A helical protein surface that mixes small residues and hydrophobic side chains with arginine and lysine poses a double problem: a binder has to cover the nonpolar ground closely while accommodating the charges around it. The site here was such a surface, on a nucleic acid-binding protein from Planctomycetota. All structures were modelled, and every gain or loss of binding was judged by computation, not measured.

The target sequence was: MIFVDTWAWIGMADDTDQYHAAVIKQHRKLLKKNRRYVTTDAVLGELIDYLYDATAEPQARAFIRGLLGKANAGTLQLVHISPEYFQRAWQMRQKYHDKPDISFVDFTSMVVMQDLGIVDVFTGDAHFKKVNLGFRLFP

The starting design, a 78-residue minibinder, was: NNGFASYEEAEKAAAEFLAENPDLAERYREIGDEELRKEFVRNFALTVKYFPEMTMKELRAVARSYLAEGAEKYRKLQ

Predicted starting complex, target first:
Amino acid sequence: MIFVDTWAWIGMADDTDQYHAAVIKQHRKLLKKNRRYVTTDAVLGELIDYLYDATAEPQARAFIRGLLGKANAGTLQLVHISPEYFQRAWQMRQKYHDKPDISFVDFTSMVVMQDLGIVDVFTGDAHFKKVNLGFRLFP
Amino acid sequence: NNGFASYEEAEKAAAEFLAENPDLAERYREIGDEELRKEFVRNFALTVKYFPEMTMKELRAVARSYLAEGAEKYRKLQ
């Protein structure tokens, strides 16, 4: 399993994103290796906000509906941030108070990854490395 | 934009999908309003554009959701 960060979803959804070609190449490589994708409703929330601001509404709507369809088919694992996950992420925010550039959504992602035993993350952001928890970034 | 060069191309893709999925084709035909059926066609075409790698299982899940939405809107017109 590999966790998919907002950065990677944006790269897939927005063909004007500077990383689009690189993200699509990585996405195809991961699918060829039968990698199962995991993400969260918090990540989807960030993606929804980005796409509705940065792309035409029909494009944003189609991409989000496509992801929800994959989740309903069981080929994308969509994890909801429970009150327990929220509290654990809040504890991490306090622990890493010296790293203000790491978002709370990133901490919720890290909590989900730790709980599910996932070390691989599809992102171009260094935030997952900065916590030194053994996460491996793709690409 | 609607994700295809023309509505005709979008309609052809949807028709091929529905021909392979007769249970969903029935749901599509039960939507008695032409504009609501066209809305399904446009949404389906955009999905295929942005997810060309979707499996038939995934496409059926998305199409079922779009058809349920169209059916609900049609009930409100009656």
């Amino acid at each position: 399993m590999i966790f998919v960060d907002t950065w990677a979803w944006i790269g897939m959804a927005d063909d004007t994103d500077q990383y689009h070609a690189a993200v699509i190449k990585q996405h195809r490589k991961l699918l060829k290796k039968n990698r199962r994708y995991v993400t969260t409703d918090a990540v989807l929330g960030e993606l929804i906000d980005y796409l509705y601001d940065a792309t035409a509404e029909p494009q944003a709507r189609a991409f989000i509906r496509g992801l929800l369809g994959k989740a309903n088919a069981g080929t994308l694992q969509l994890v909801h941030i429970s009150p327990e996950y929220f509290q654990r992420a809040w504890q991490m925010r306090q622990k890493y108070h010296d790293k203000p550039d790491i978002s709370f959504v990133d901490f919720t992602s890290m909590v989900v990854m730790q709980d599910l035993g996932i070390v691989d993350v599809f992102t171009g952001d260094a935030h997952f490395k900065k916590v030194n928890l053994g996460f491996r970034l793709f690409p | 934009n609607n994700g295809f060069a023309s509505y005709e191309e979008a309609e052809k893709a949807a028709a091929e999908f529905l021909a392979e999925n007769p249970d969903l084709a029935e749901r599509y035909r039960e939507i008695g309003d032409e504009e609501l059926r066209k809305e399904f066609v446009r949404n389906f075409a955009l999905t295929v554009k942005y997810f060309p790698e979707m499996t038939m299982k995934e496409l059926r899940a998305v199409a079922r959701s779009y058809l349920a939405e169209g059916a609900e809107k049609y009930r409100k017109l009656q």

In the starting model, the binder's third and fourth helices and the loop between them lay against the target helix running from P58 to A73. Binder L46, Y50, F51, M54 and V62 supplied nonpolar contacts, while binder E53 and E58 paired with target K70, and binder E69 with target R65. Each round made one change to the best design so far, called the reference, which at first was this starting design.

In round 1, the predicted interaction between the target and the E53R variant suffered. The loop glutamate had hydrogen-bonded to target H27, rested on L31 and formed a salt bridge with K70. With arginine there was no reliable placement of the binder, plausibly because a positive charge now faced the lysine.

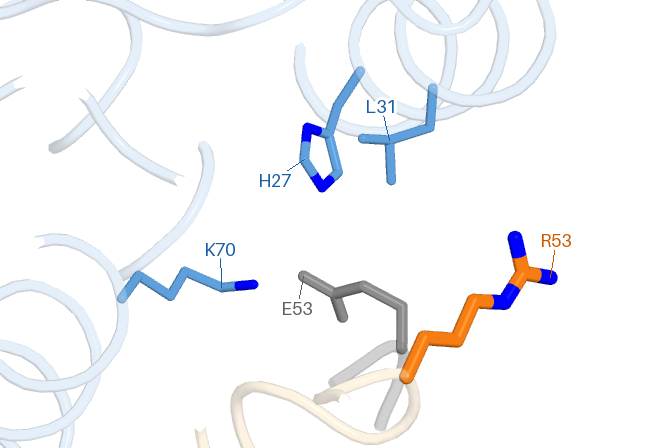
Close-up of E53R with target H27, L31 and K70, showing the old side chain in gray, the new one in orange and target residues in blue. In every panel, a dashed line is a polar contact in that particular model; the text follows the consensus of the predictions, so the two can differ.

Introduced into the reference in round 2, E53K produced a predicted loss in binding. Again the binding geometry was uncertain. Lysine and arginine differ in shape but both reverse the charge, which suggested that giving up the carboxylate was the shared problem.

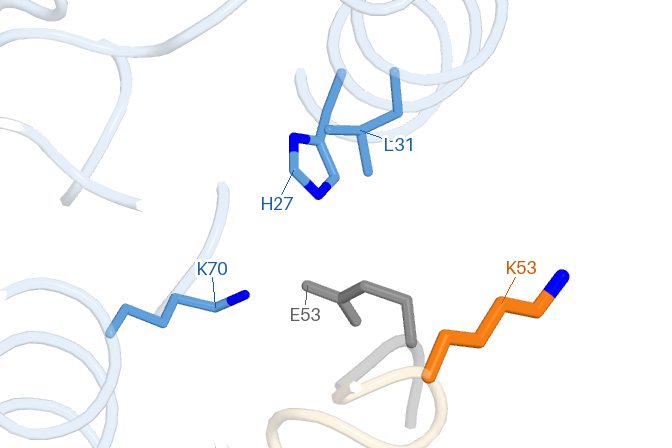
Close-up of E53K with target H27, L31 and K70.

Changed by E58Y in round 3, the binder was predicted to bind less strongly. E58, on the fourth helix, had lain against target K70 and T75, making a salt bridge to the first and a hydrogen bond to the second. A bulky, neutral tyrosine cannot supply that ion pair, and no trustworthy arrangement of the complex emerged.

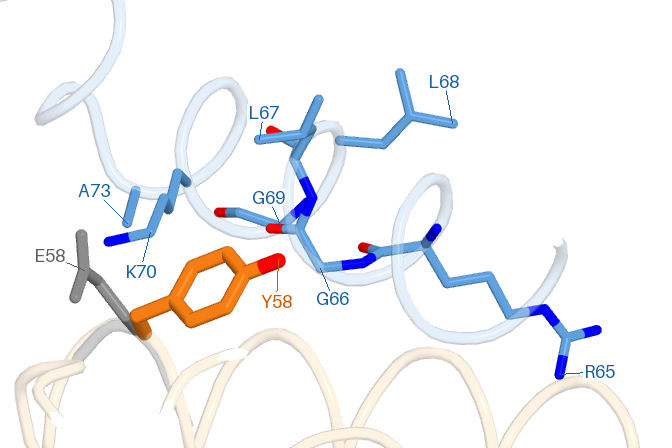
Close-up of E58Y, laid onto the earlier design's pose, with target R65 through K70 and A73.

With E58R, in round 4, the binder was expected to bind far less tightly. This variant also failed to settle convincingly on the target. Both replacements removed the partner of target K70, and arginine probably added repulsion, which would account for the larger penalty.

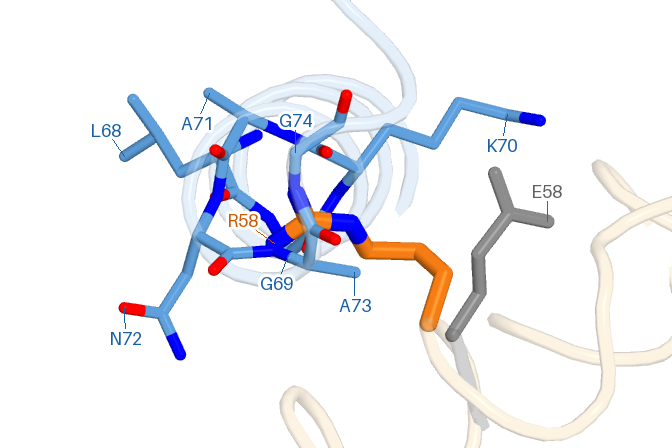
Close-up of E58R, laid onto the earlier design's pose, with target L68 through G74.

In round 5, the modelled interaction of the E69D variant was essentially unaffected. The shorter acid on the fourth helix kept the salt bridge to target R65. Elsewhere, binder E39 paired with target R61, and binder L46 and Y50 reached target Q59 and A13 respectively, while binder E53 lost target H27 and binder K57 lost target A73. These exchanges may have cancelled, and the change was not kept.

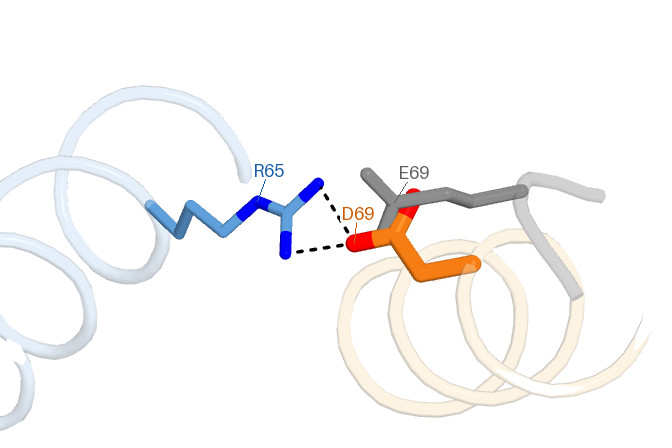
Close-up of E69D with target R65.

Placed in the reference in round 6, M54E produced a loss in computed binding. The loop methionine had covered target G66 and K70, and without it the binder's position became uncertain. A lysine nearby might seem to invite an acid, but glycine leaves a stretch of helix exposed that is probably better covered by a nonpolar chain than by a carboxylate that must shed its water.

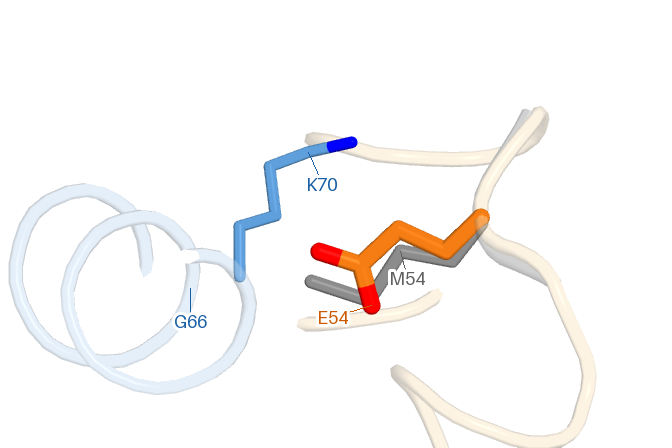
Close-up of M54E, laid onto the earlier design's pose, with target G66 and K70.

Given L46V in round 7, the binder was predicted to hold the target less strongly. L46, on the third helix, had rested on target P58 and A62, and the variant yielded no dependable model of the complex. Valine is also hydrophobic, but it may be too short to span the gap, and its β-branching suits a helix less well.

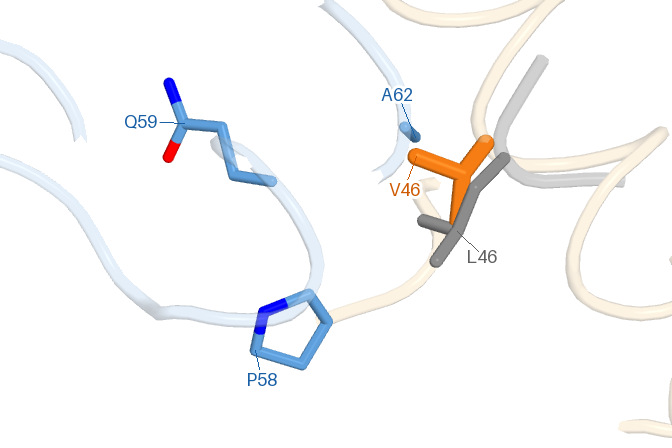
Close-up of L46V with target P58, Q59 and A62.

With Y50L, in round 8, the binder was expected to bind far more tightly. The third-helix tyrosine had lain on target Q59 and A62, whereas leucine lay on A62 and F63. Binder S65 gained hydrogen bonds to target R65, one involving backbone, and binder E53 traded target H27 and K70 for a salt bridge with R28. The smaller side chain apparently reached the phenylalanine and let the whole binder seat differently. This variant became the reference.

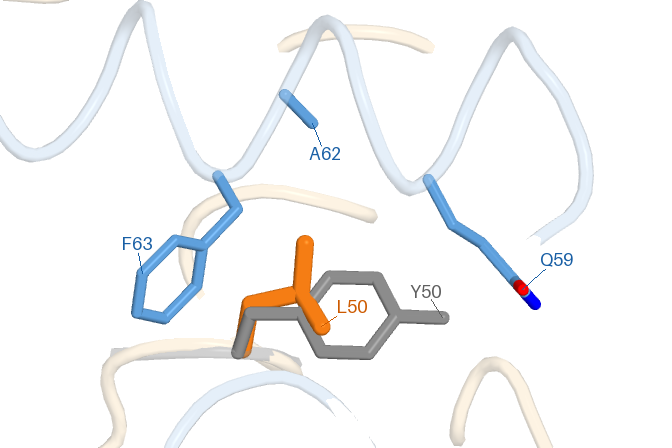
Close-up of Y50L with target Q59, A62 and F63.

In round 9, the predicted interaction of the Y74W variant stayed about the same. Neither aromatic residue at this fourth-helix position made persistent contact with the target, so the larger ring had nothing evident to add. The reference kept its tyrosine.

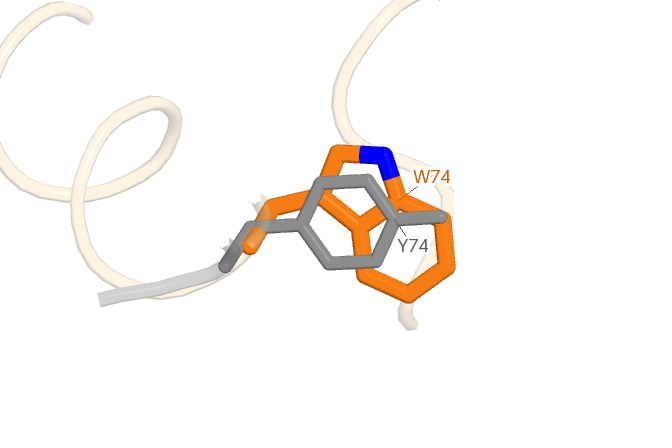
Close-up of Y74W, with no target residue near enough to be drawn.

Introduced in round 10, A61L produced a predicted drop in binding. The fourth-helix alanine had sat against target G69. Leucine instead reached target N72 and A73, and the hydrogen bonds from binder S65 to target R65 disappeared. The extra bulk probably propped the helices apart where they had approached closely.

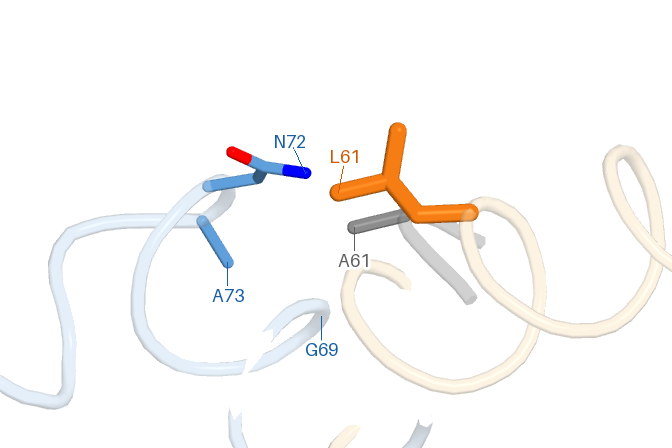
Close-up of A61L with target G69, N72 and A73.

Carrying E53H in round 11, the binder was predicted to bind less strongly. The glutamate was by now paired with target R28, and histidine, shorter and mostly neutral, found no lasting contact to replace that salt bridge.

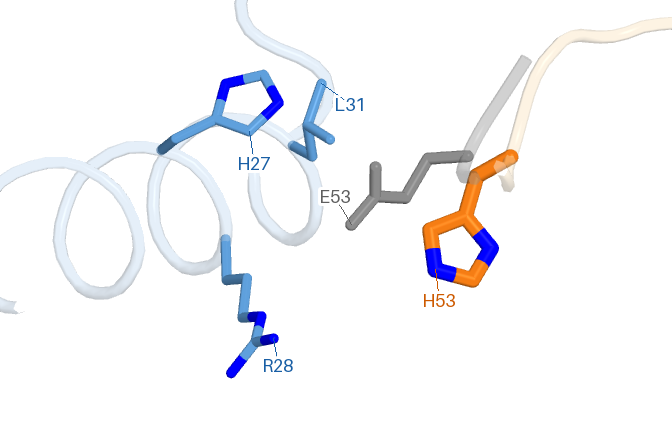
Close-up of E53H with target H27, R28 and L31.

With E53M, in round 12, the binder was expected to bind much less tightly. Methionine lay on target L31, but that contact apparently did not repay the lost ion pair with R28. Positive, polar and nonpolar replacements had now all fared worse, pointing to a need for the acid, although the contacts did not explain why methionine cost so much.

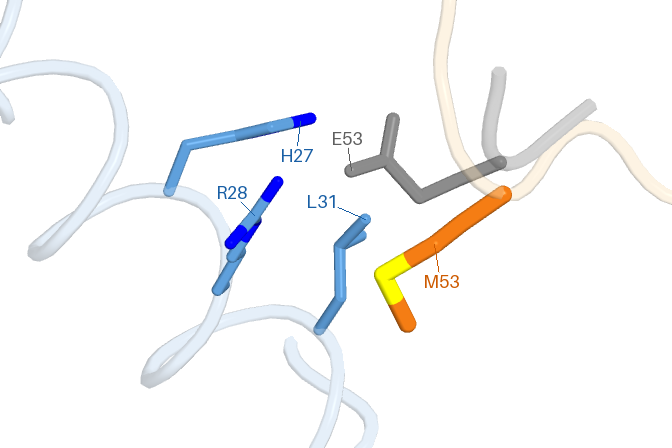
Close-up of E53M with target H27, R28 and L31.

In round 13, the computed interaction of the V62L variant suffered badly. The fourth-helix valine had only grazed target R65, G66 and G69. Leucine still brushed R65 and G66, but both it and binder A61 lost touch with target G69. As at position 61, there seemed to be little room opposite the glycines, so even a lightly contacting residue could interfere when enlarged.

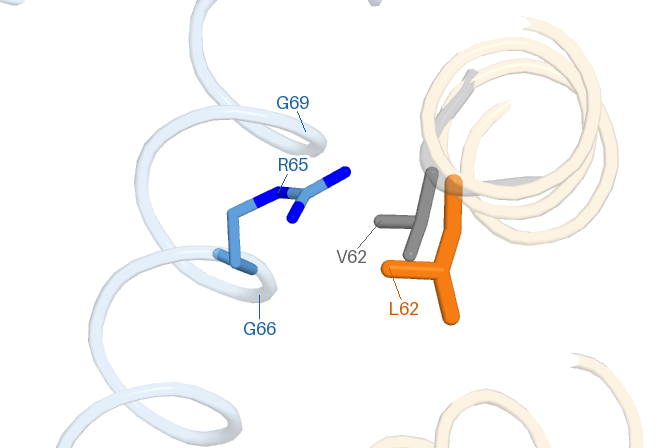
Close-up of V62L with target R65, G66 and G69.

Added to the reference in round 14, A14V produced a gain in predicted binding. The position lay on the first helix, and neither residue made sustained contact with the target, so the interface offered no explanation. Better packing within the binder was one possibility. The change was carried forward alongside Y50L.

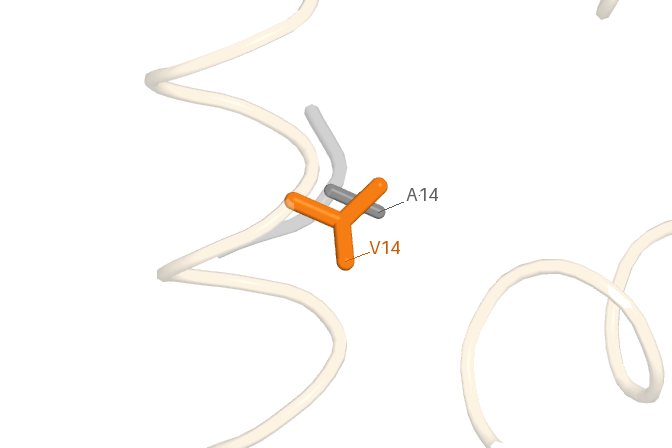
Close-up of A14V, with no target residue near enough to be drawn.

Changed by Y66E in round 15, the binder was predicted to bind far less strongly. The fourth-helix tyrosine had lain against target R65, and glutamate kept that contact and added a salt bridge. However, binder T47 lost its hydrogen bond to the backbone of target A62, binder V62 came away from target G69, and binder S65 lost its backbone hydrogen bond with target R65. The ring probably supported the surrounding fit in a way an extra ion pair could not.

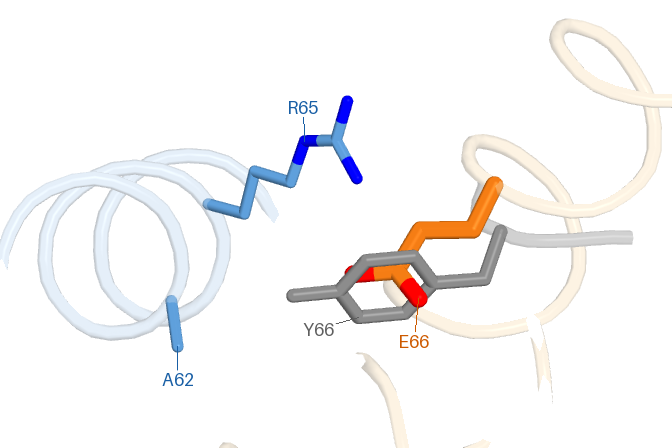
Close-up of Y66E with target A62 and R65.

With F51W, in round 16, the binder was expected to bind more tightly. The loop phenylalanine had contacted target F63, G66, L67 and K70. Tryptophan kept all of these, extended to target W9 and hydrogen-bonded to the backbone of F63, while binder E53 slipped off target L31. This hydrophobic patch seemed to have room for the larger ring and an acceptor for its indole NH. The change joined A14V/Y50L in the reference.

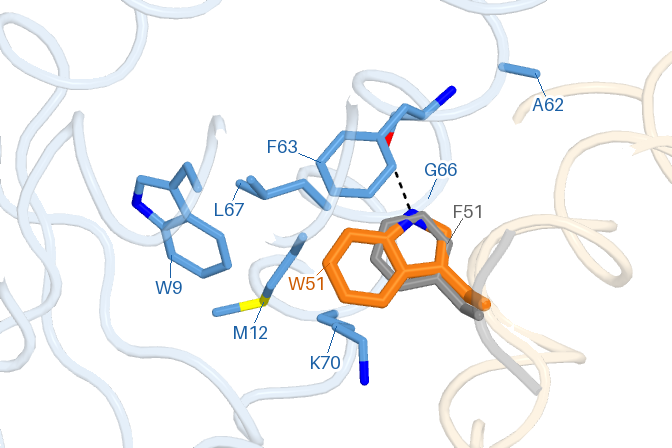
Close-up of F51W with target W9, M12, A62, F63, G66, L67 and K70.

In round 17, the predicted interaction of the L50Y variant suffered. Leucine had been touching target Q59, A62 and F63, and the restored tyrosine kept only the first two. Binder T47 no longer rested on target A62, and binder E53 lost both its packing and its salt bridge with target R28. This supported the earlier inference that leucine helped to seat the neighbouring residues, an advantage that persisted with W51 beside it.

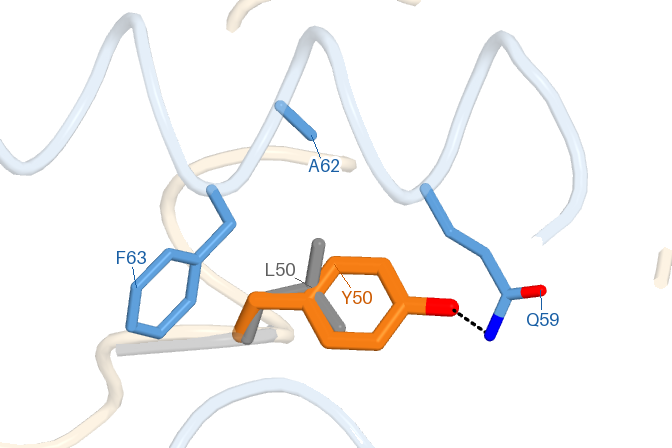
Close-up of L50Y with target Q59, A62 and F63.

Introduced in round 18, N1D produced no appreciable change in predicted binding. The binder's amino-terminal residue had no stable contact with the target in either form. Binder E53 stopped packing against target R28, with no evident cost, and the change was not kept.

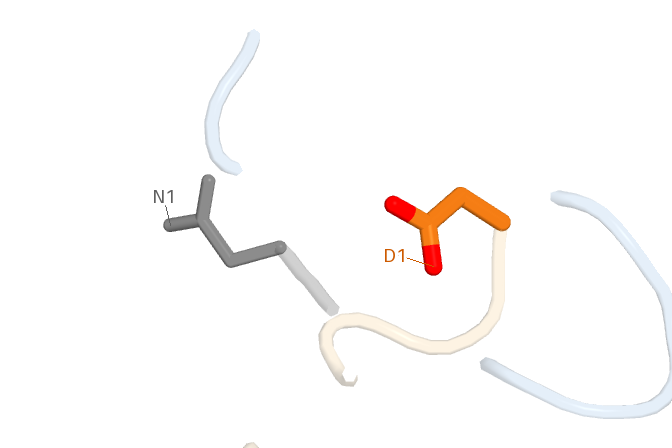
Close-up of N1D, the old binder laid onto the new pose, with no target residue near enough to be drawn.

The best design overall was A14V/Y50L/F51W, predicted to bind far better than the starting design and with a confidently modelled interface.

Its sequence was: NNGFASYEEAEKAVAEFLAENPDLAERYREIGDEELRKEFVRNFALTVKLWPEMTMKELRAVARSYLAEGAEKYRKLQ

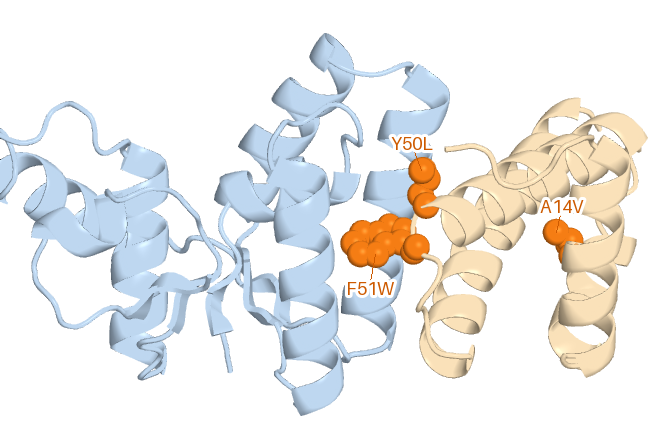
The whole final complex, with the target in pale blue, the binder in pale orange and side chains that differ from the start as orange spheres.

The predictions favored a closely fitted hydrophobic centre on the target's P58 to A73 helix, with each binder side chain sized to its place. That meant leucine rather than valine at 46, over target P58 and A62; leucine rather than tyrosine at 50, reaching target F63; tryptophan at 51, spanning target W9, F63 and L67 and bonding to the backbone; and methionine rather than an acid at 54, over target G66. Opposite target G69 they favored the small A61 and V62 over leucine. Valine at 14 also helped, for reasons the interface did not reveal.

Around that centre, the predictions favored acids facing the target's basic residues: binder E53 at R28, binder E58 at K70 and T75, and either glutamate or aspartate at 69 for R65. Binder T47, K57 and S65 added hydrogen bonds involving backbone, though none was varied. The changes to avoid were removing or reversing the charges at 53 and 58, crowding the target's glycines, and giving up the tyrosine at 66 for one more salt bridge.